# Nanobody substitutions against ribosomal protein uL23

The surface under review on bacterial large ribosomal subunit protein uL23 spans helices, adjoining strands and a loop near the C-terminus. It mixes hydrophobic and charged side chains.

Target sequence: MQLHDVLIRPVITEKSTKLMEENKYTFRVPLTANKVQIRQAVEKIFNVKVEKVATIRVLGKTKRMGRTQGKRSDYKKAIVTLKAGESITLFEGV

Starting nanobody (VHH): QVQLVESGGGLVQAGGSLRLSCAASGSISSTWLTGWYRQAPGKQRELVATITSAGSTDYADSVKGRFTISRDNAKNTVYLQMNSLKPEDTAVYYCRHFDYGSEDGGSYWGQGTQVTVSS

Predicted structure:
Amino acid sequence: MQLHDVLIRPVITEKSTKLMEENKYTFRVPLTANKVQIRQAVEKIFNVKVEKVATIRVLGKTKRMGRTQGKRSDYKKAIVTLKAGESITLFEGV
Amino acid sequence: QVQLVESGGGLVQAGGSLRLSCAASGSISSTWLTGWYRQAPGKQRELVATITSAGSTDYADSVKGRFTISRDNAKNTVYLQMNSLKPEDTAVYYCRHFDYGSEDGGSYWGQGTQVTVSS
């Protein structure tokens, strides 16, 4: 898994936006990504130092497809805490 | 939907320079990462350079010191300055924007621009 494939996208919600006030940034990552890979990706891509990585496996929601039921794939979120004095600017005004 | 248009490719002698442009049809304020990639005939597409929305850059070892990626938010454009070009830099060059607003995994590609370096 190449470094730039570890971070699928930032997760921007009301909850994750509040976490940014605590210097915590939330990303969707592949299920196969581990904390070391996630730390390395964030540090290299954003040129920051990471204090802590927490991962959360999110269960896929069930959806109905005609007469059958399908389940969307599970995914993983990473909550990355940066060291003091570090920050990531994802967008202007956020 | 934002569209990307690459330009600036062409034929150049070894040792020469080109500047590639990746112009977006709209604002790139939601683009958190941009990558330049290249694909030579018969080879897999490989990452060349990345730039974040904060201006942090990274390069493949094969291009470090020769290529510079930059981003101009006012023009909604990302550039790749390619200096000291070598024949092995010959490839189709693609830009890829990673955007948090896209349902399809948050990224999209330009059409590519050909770079040919003659010896």
């Amino acid at each position: 898994m190449q470094l730039h494939d570890v971070l699928i996208r930032p997760v921007i919600t009301e909850k994750s936006t509040k976490l940014m006030e605590e210097n915590k940034y939330t990303f969707r990552v592949p299920l196969t990504a581990n904390k070391v890979q996630i730390r390395q990706a964030v540090e290299k891509i954003f040129n920051v130092k990471v204090e802590k990585v927490a991962t959360i496996r999110v269960l896929g929601k069930t959806k109905r497809m005609g007469r059958t039921q399908g389940k969307r794939s599970d995914y993983k979120k990473a909550i990355v805490t940066l060291k003091a004095g570090e920050s990531i600017t994802l967008f202007e005004g956020v | 939907q934002v569209q990307l248009v690459e330009s600036g490719g062409g034929l150049v002698q070894a040792g020469g320079s080109l500047r590639l442009s990746c112009a977006a049809s709209g604002s790139i304020s939601s683009t958190w990462l941009t990558g330049w990639y290249r694909q030579a005939p018969g080879k897999q597409r490989e990452l060349v350079a990345t730039i974040t929305s904060a201006g942090s850059t990274d390069y493949a070892d094969s291009v470090k010191g020769r290529f510079t990626i930059s981003r101009d938010n006012a023009k909604n454009t990302v550039y790749l300055q390619m200096n000291s070009l070598k024949p092995e830099d010959t490839a189709v060059y693609y830009c890829r924007h990673f955007d948090y607003g896209s349902e399809d995994g948050g990224s999209y590609w330009g059409q590519g621009t050909q770079v040919t370096v003659s010896s």

All structures and binding effects here are computed, and none is measured. Numbering is sequential along each chain, not by an antibody scheme. Each mutant is built on the parent, the best design so far. The starting nanobody has no reliably predicted pose.

## Y100L and G105A

Binder Tyr100 and Gly105 lie in CDR3, with no assignable contacts. The predicted affinity conferred by Y100L and G105A trails that of the parent. The mutant also lacks a reliable pose, so contacts cannot explain the loss.

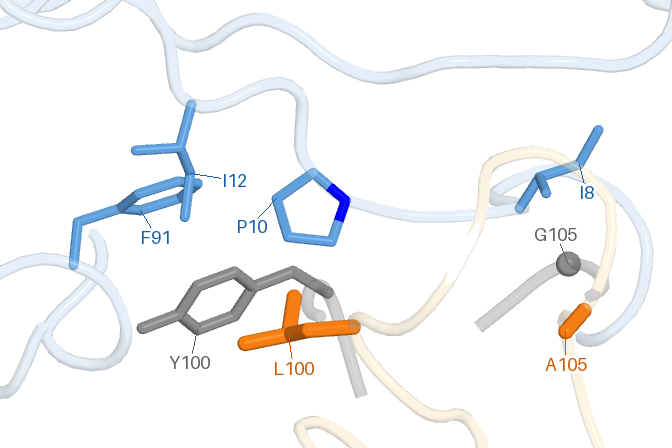
Y100L and G105A, with old side chains gray, new ones orange, and target Ile8, Pro10, Ile12 and Phe91 blue. Only one of the repeated predictions is pictured each time, with dashes for its possible hydrogen bonds; the description keeps to bonds found in a majority of the models.

## W32K

Binder Trp32 in CDR1, its partners unknown, becomes a flexible, charged lysine. W32K versus the parent in predicted binding: advantage to the parent. The pose stays uncertain, though losing a broad aromatic surface may be the cost.

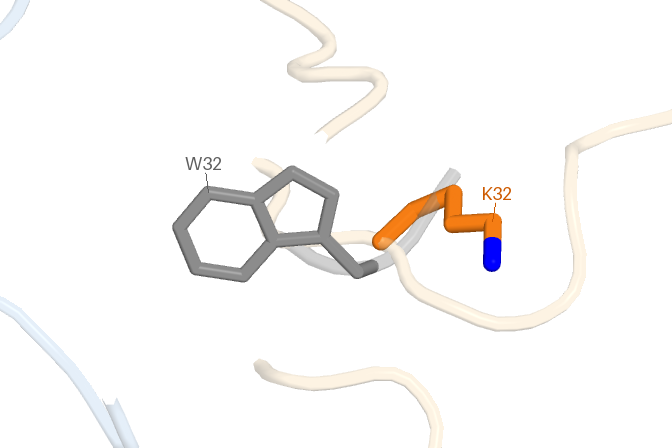
W32K, with the old binder laid onto the new pose and no target residue near enough to draw.

## T52P

Binder Thr52 in CDR2 likewise has no defined contacts. Per the model, T52P probably lowers affinity for the target. No dependable pose emerges. Proline removes a hydroxyl and constrains the backbone, and either could matter.

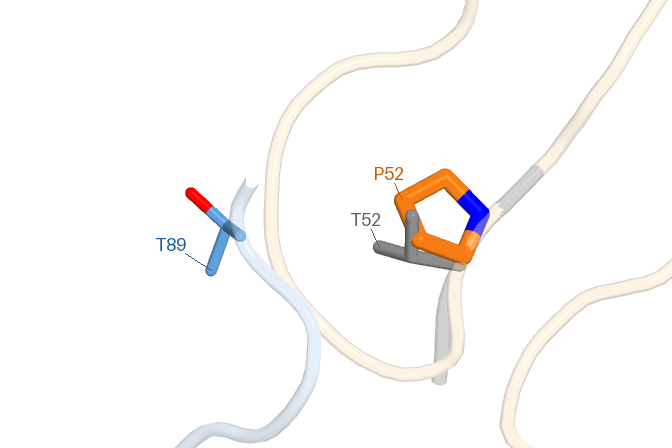
T52P near target Thr89, with the old binder laid onto the new pose.

## R96E and G105M

These CDR3 substitutions reverse the charge of binder Arg96 and add bulk at Gly105, neither of which has known partners. The short version for R96E with G105M: worse binding is predicted. Placement remains unresolved, the effects cannot be separated, and the starting design stays the parent.

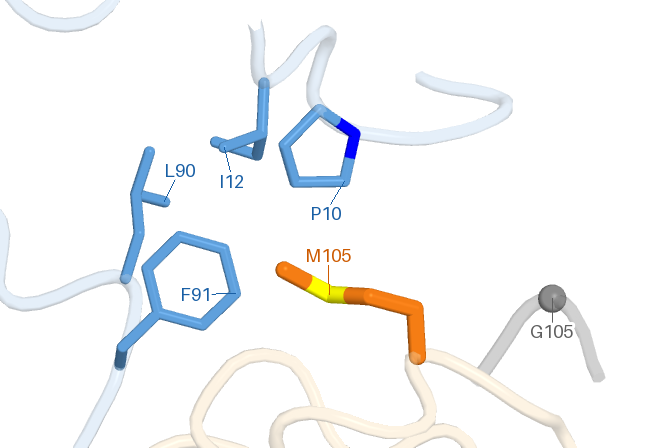
G105M near target Pro10, Ile12, Leu90 and Phe91, with the old binder laid onto the new pose.

## S53A and A54G

In CDR2, binder Ser53 loses its hydroxyl and Ala54 its methyl, and neither has established contacts. The predicted affinity conferred by the pair exceeds that of the parent, and both carry forward.

A credible pose appears: binder Ala53 rests against target Phe91, and binder Gly54 forms a backbone-to-backbone hydrogen bond with target Thr89. A trimmer turn plausibly lets the main chains meet, though neither substitution can take sole credit.

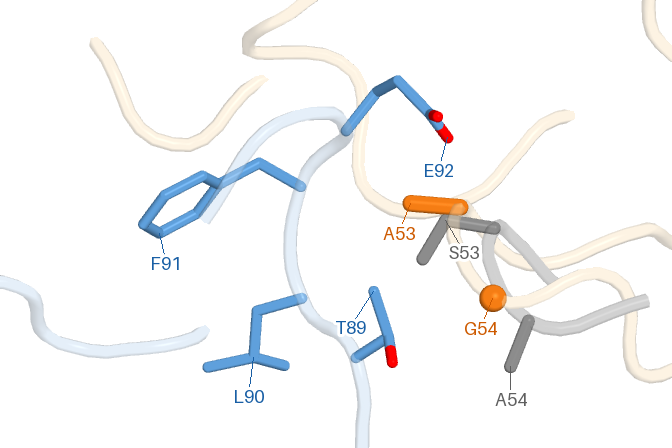
S53A and A54G beside target Thr89, Leu90, Phe91 and Glu92.

## S30R and D58S

Binder Ser30 in CDR1 makes no persistent contact, while Asp58 in CDR2 lies against target Lys44 and forms a salt bridge with it. This pair versus the parent in predicted binding: a large advantage to the mutant, which becomes the parent.

Binder Arg30 finds no steady partner, and Ser58 sits against target Phe46 and Asn47. Target Leu90 gains packing from binder Thr52 and main-chain hydrogen bonds with binder Ala53 and Gly54. Binder Trp32, Asn73 and Ser102 lose contacts with target Phe46, Glu92 and Arg9, respectively. Better seating of CDR2 may outweigh the salt bridge, but neither substitution is tested alone.

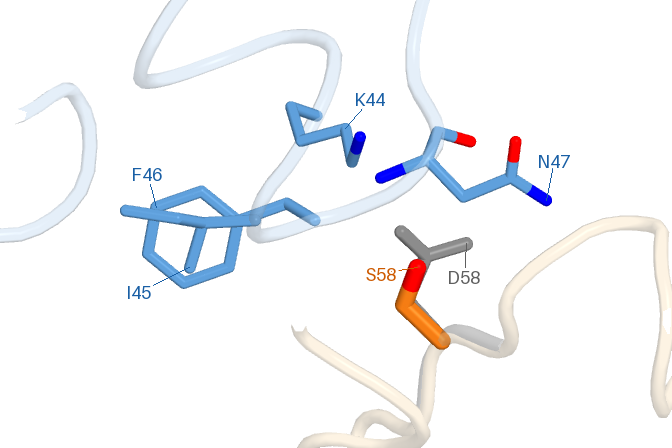
D58S near target Lys44, Ile45, Phe46 and Asn47, with the old binder laid onto the new pose.

## Y100L

Binder Tyr100 in CDR3 now lies against target Pro10 and Phe91. Per the model, Y100L probably boosts affinity, and it is kept.

Leu100 retains those partners and adds target Ile12, while the backbone of binder Ser102 regains its hydrogen bond to target Arg9. A branched aliphatic side chain seems to fit this hydrophobic patch better. The earlier loss with Y100L could reflect either the accompanying G105A or a parent without a settled pose.

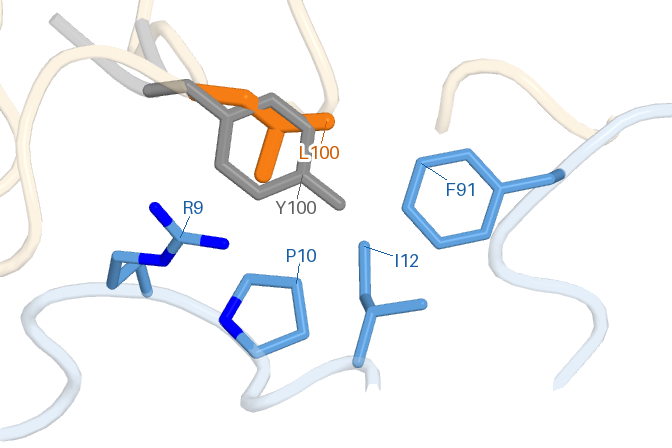
Y100L among target Arg9, Pro10, Ile12 and Phe91.

## G54S

Binder Gly54 in CDR2 pairs its backbone with that of target Leu90. The short version for G54S: much worse binding is expected. Ser54 touches target Thr89 instead, and binder Ser56 loses its hydrogen bond to that residue's backbone. The turn probably needs glycine's small size or unusual backbone angles.

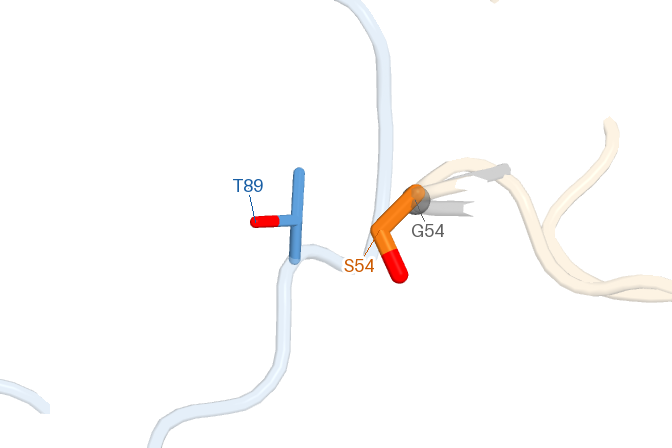
G54S near target Thr89, with the old binder laid onto the new pose.

## G54L and S56A

Binder Gly54 and Ser56 hydrogen-bond to the backbone of target Leu90 and Thr89, respectively. The predicted affinity conferred by G54L and S56A falls far below the parent's. The mutant cannot be placed reliably. Crowding at position 54 would agree with G54S, although the missing hydroxyl may contribute.

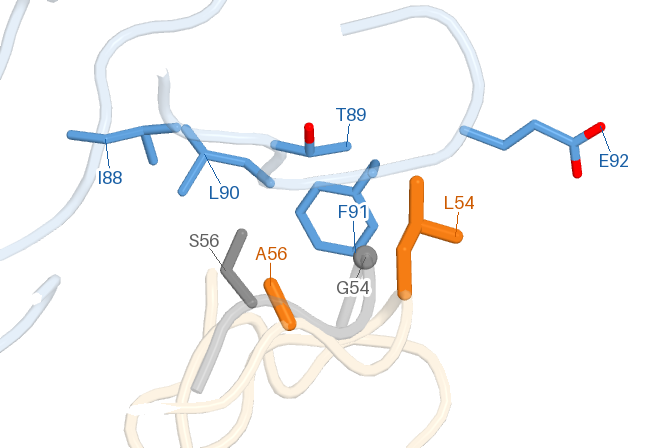
G54L and S56A beside target Ile88 through Glu92.

## S56R

Binder Ser56 links CDR2 to the backbone of target Thr89. S56R versus the parent in predicted binding: advantage to the parent. Arg56 bonds instead to the backbone of target Phe46, Asn47 and Ser87, and binder Asn73 bonds to target Glu92. These additions may not repay the loss of serine's short link and the cost of immobilizing a long side chain.

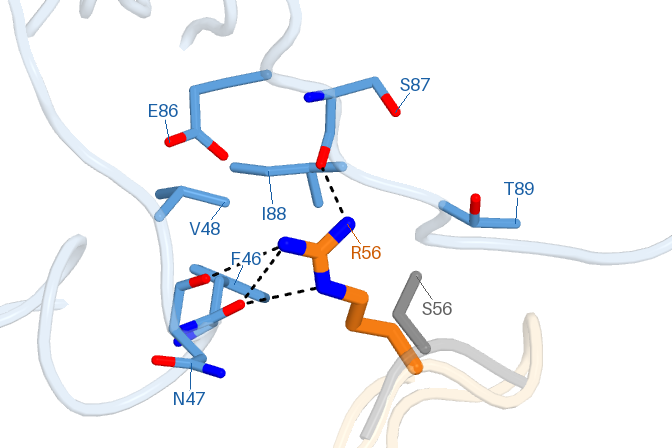
S56R with target Phe46, Asn47, Ser87, Thr89 and their neighbors.

## A53L and G54D

Binder Ala53 and Gly54 both bond to the main chain of target Leu90, and Ala53 also touches target Phe91. Per the model, this pair probably lowers affinity sharply. No trustworthy pose remains. Bulk and charge presumably disrupt the close approach of CDR2, with each substitution's share unknown.

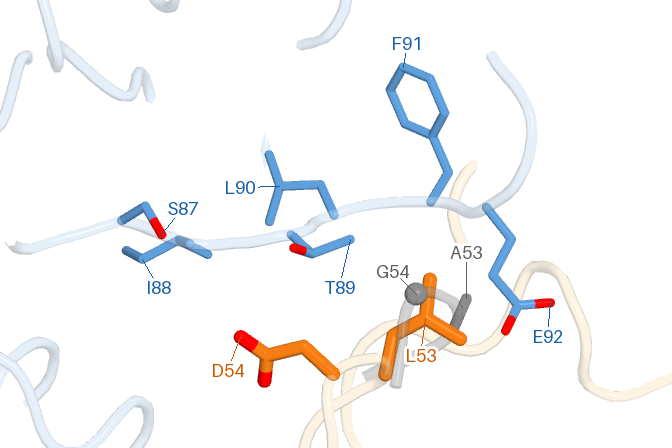
A53L and G54D beside target Ser87 through Glu92.

## W32Y

Binder Trp32 in CDR1 spans target Arg9, Pro10, Phe27, Leu90 and Phe91. The short version for W32Y: predicted binding is much weaker.

Tyr32 adds a hydrogen bond to the backbone of target Ile8 but no longer reaches target Phe27 or Leu90. Binder Leu100 also loses target Ile12. The patch appears to need the full breadth of the indole ring, consistent with W32K.

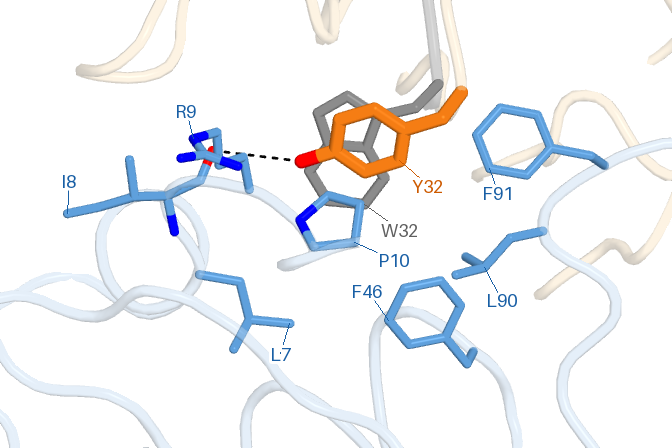
W32Y with target Ile8, Arg9, Pro10, Leu90, Phe91 and nearby residues.

## T57I and D104G

Binder Thr57 in CDR2 only grazes target Phe46 and Asn47, while binder Asp104 in CDR3 forms a salt bridge with target Arg28. The predicted affinity conferred by the pair trails the parent's by a wide margin. The pose becomes uncertain. Losing the charge pair and loosening CDR3 is a plausible cause, but T57I cannot be excluded.

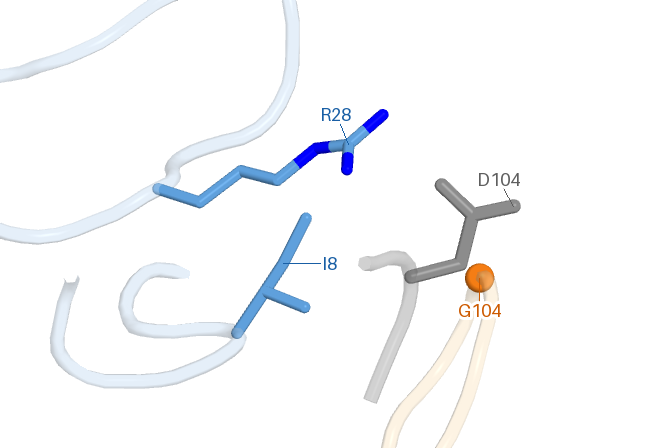
D104G near target Ile8 and Arg28.

## R96K

Binder Arg96, at the base of CDR3, forms a salt bridge with target Asp5. R96K versus the parent in predicted binding: advantage to the mutant, which becomes the parent.

Lys96 keeps the bridge and adds a hydrogen bond to the backbone of target His4. Binder Phe98 now meets target His4 too, and binder framework Leu47 meets target Leu3 and Ile45. The slimmer cation may let this face settle closer while preserving the charge that R96E reverses.

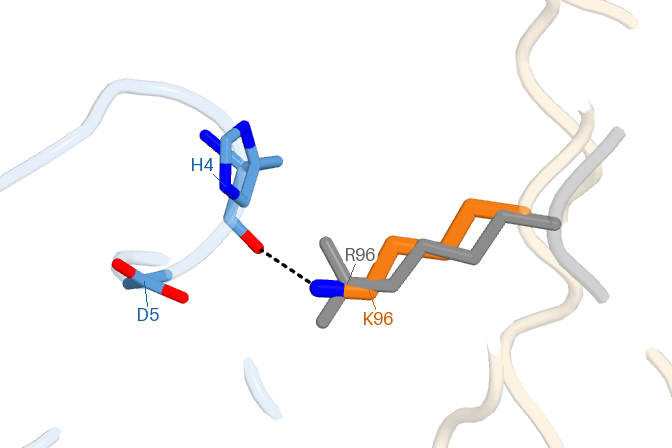
R96K beside target His4 and Asp5.

## W32T and G54Y

Binder Trp32 covers the patch around target Pro10 and Phe91, and binder Gly54 bonds to the backbone of target Leu90. Per the model, W32T with G54Y probably reduces affinity greatly. No convincing pose survives. Earlier single substitutions suggest that both the lost indole and the crowded turn could hurt.

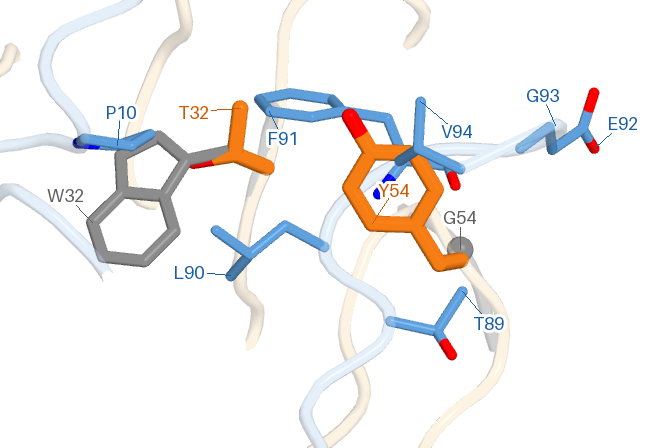
W32T and G54Y near target Pro10 and Thr89 through Val94, with the mutant laid onto the parent's pose.

## L33I

Binder Leu33 in CDR1 rests against target Ile45. The short version for L33I: modelled binding is far worse. Ile33 contacts target Phe46 instead. Binder Lys96 loses its salt bridge to target Asp5, and binder Leu100 its backbone hydrogen bond to target Arg9. Branching nearer the backbone may shift the binder enough to disturb CDR3.

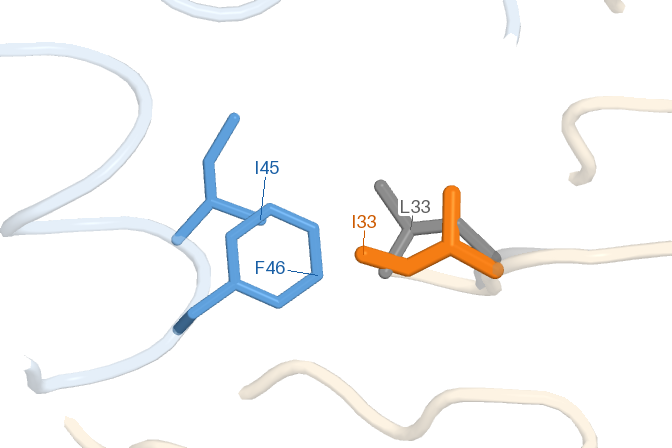
L33I beside target Ile45 and Phe46.

## T52D

Binder Thr52 in CDR2 nestles against target Phe46 and Leu90 and hydrogen-bonds to the backbone of target Thr89. The predicted affinity conferred by T52D lags far behind the parent's. New contacts cannot be assigned, but a carboxylate probably suits these hydrophobic neighbors poorly. Like proline, aspartate also lacks threonine's hydroxyl.

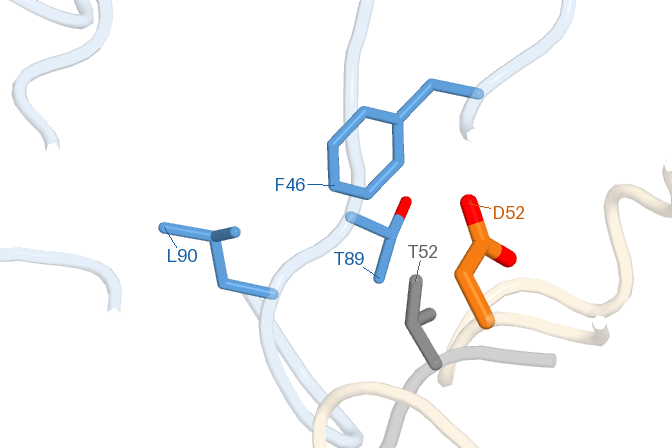
T52D among target Phe46, Thr89 and Leu90.

## S56I

Binder Ser56 still bonds to the backbone of target Thr89. S56I versus the parent in predicted binding: a large advantage to the parent. Ile56 trades that bond for packing against target Phe46. Binder Trp32 loses target Leu90, and binder Leu47 loses target Leu3 and Ile45. Together with S56R, this suggests that the position needs a small hydrogen-bonding side chain.

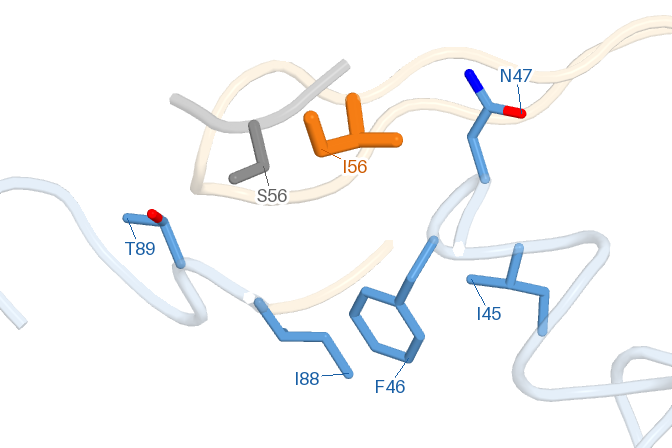
S56I near target Ile45, Phe46, Asn47, Ile88 and Thr89.

## The resulting design: S30R, S53A, A54G, D58S, R96K and Y100L

The best design is the parent established by R96K. Its predicted binding is far better than that of the starting nanobody, and its interface is modelled with confidence.

Final sequence: QVQLVESGGGLVQAGGSLRLSCAASGSISRTWLTGWYRQAPGKQRELVATITAGGSTSYADSVKGRFTISRDNAKNTVYLQMNSLKPEDTAVYYCKHFDLGSEDGGSYWGQGTQVTVSS

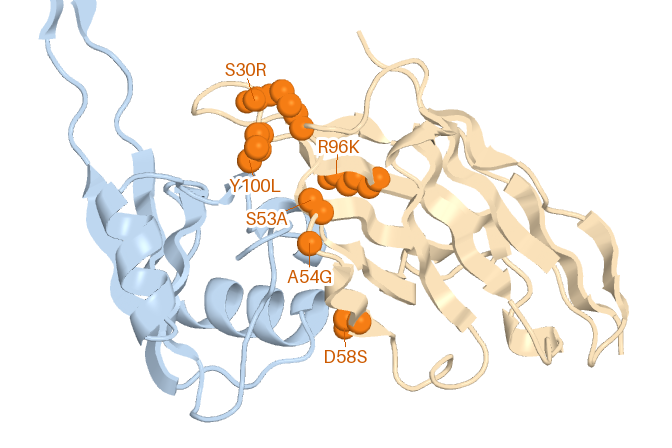
The final complex, with the target pale blue, the binder pale orange and side chains that differ from the start as orange spheres.

## What uL23 wants from a binder

The predictions favor a compact CDR2 lying along the backbone of target Thr89 and Leu90. On the binder, that means glycine at 54, a small neighbor such as Ala53, and short hydroxyl side chains at 52 and 56. Binder Ser58 fits beside target Phe46 and Asn47, although its benefit is seen only together with S30R.

The hydrophobic patch around target Pro10 and Phe91 favors a broad tryptophan at binder position 32 and leucine at 100, while target Ile45 is covered by binder Leu33, Leu47 and Thr50. Binder Lys96 and Asp104 supply complementary charges to target Asp5 and Arg28, and the aromatic rings of binder Tyr37, Phe98 and Trp109 gather around target His4.

The predictions argue against any side chain at binder position 54, a smaller residue at 32, isoleucine at 33, aspartate or proline at 52, and bulk at 56. An added hydrogen bond is not expected to help if it displaces the indole's packing or the close backbone contacts of CDR2.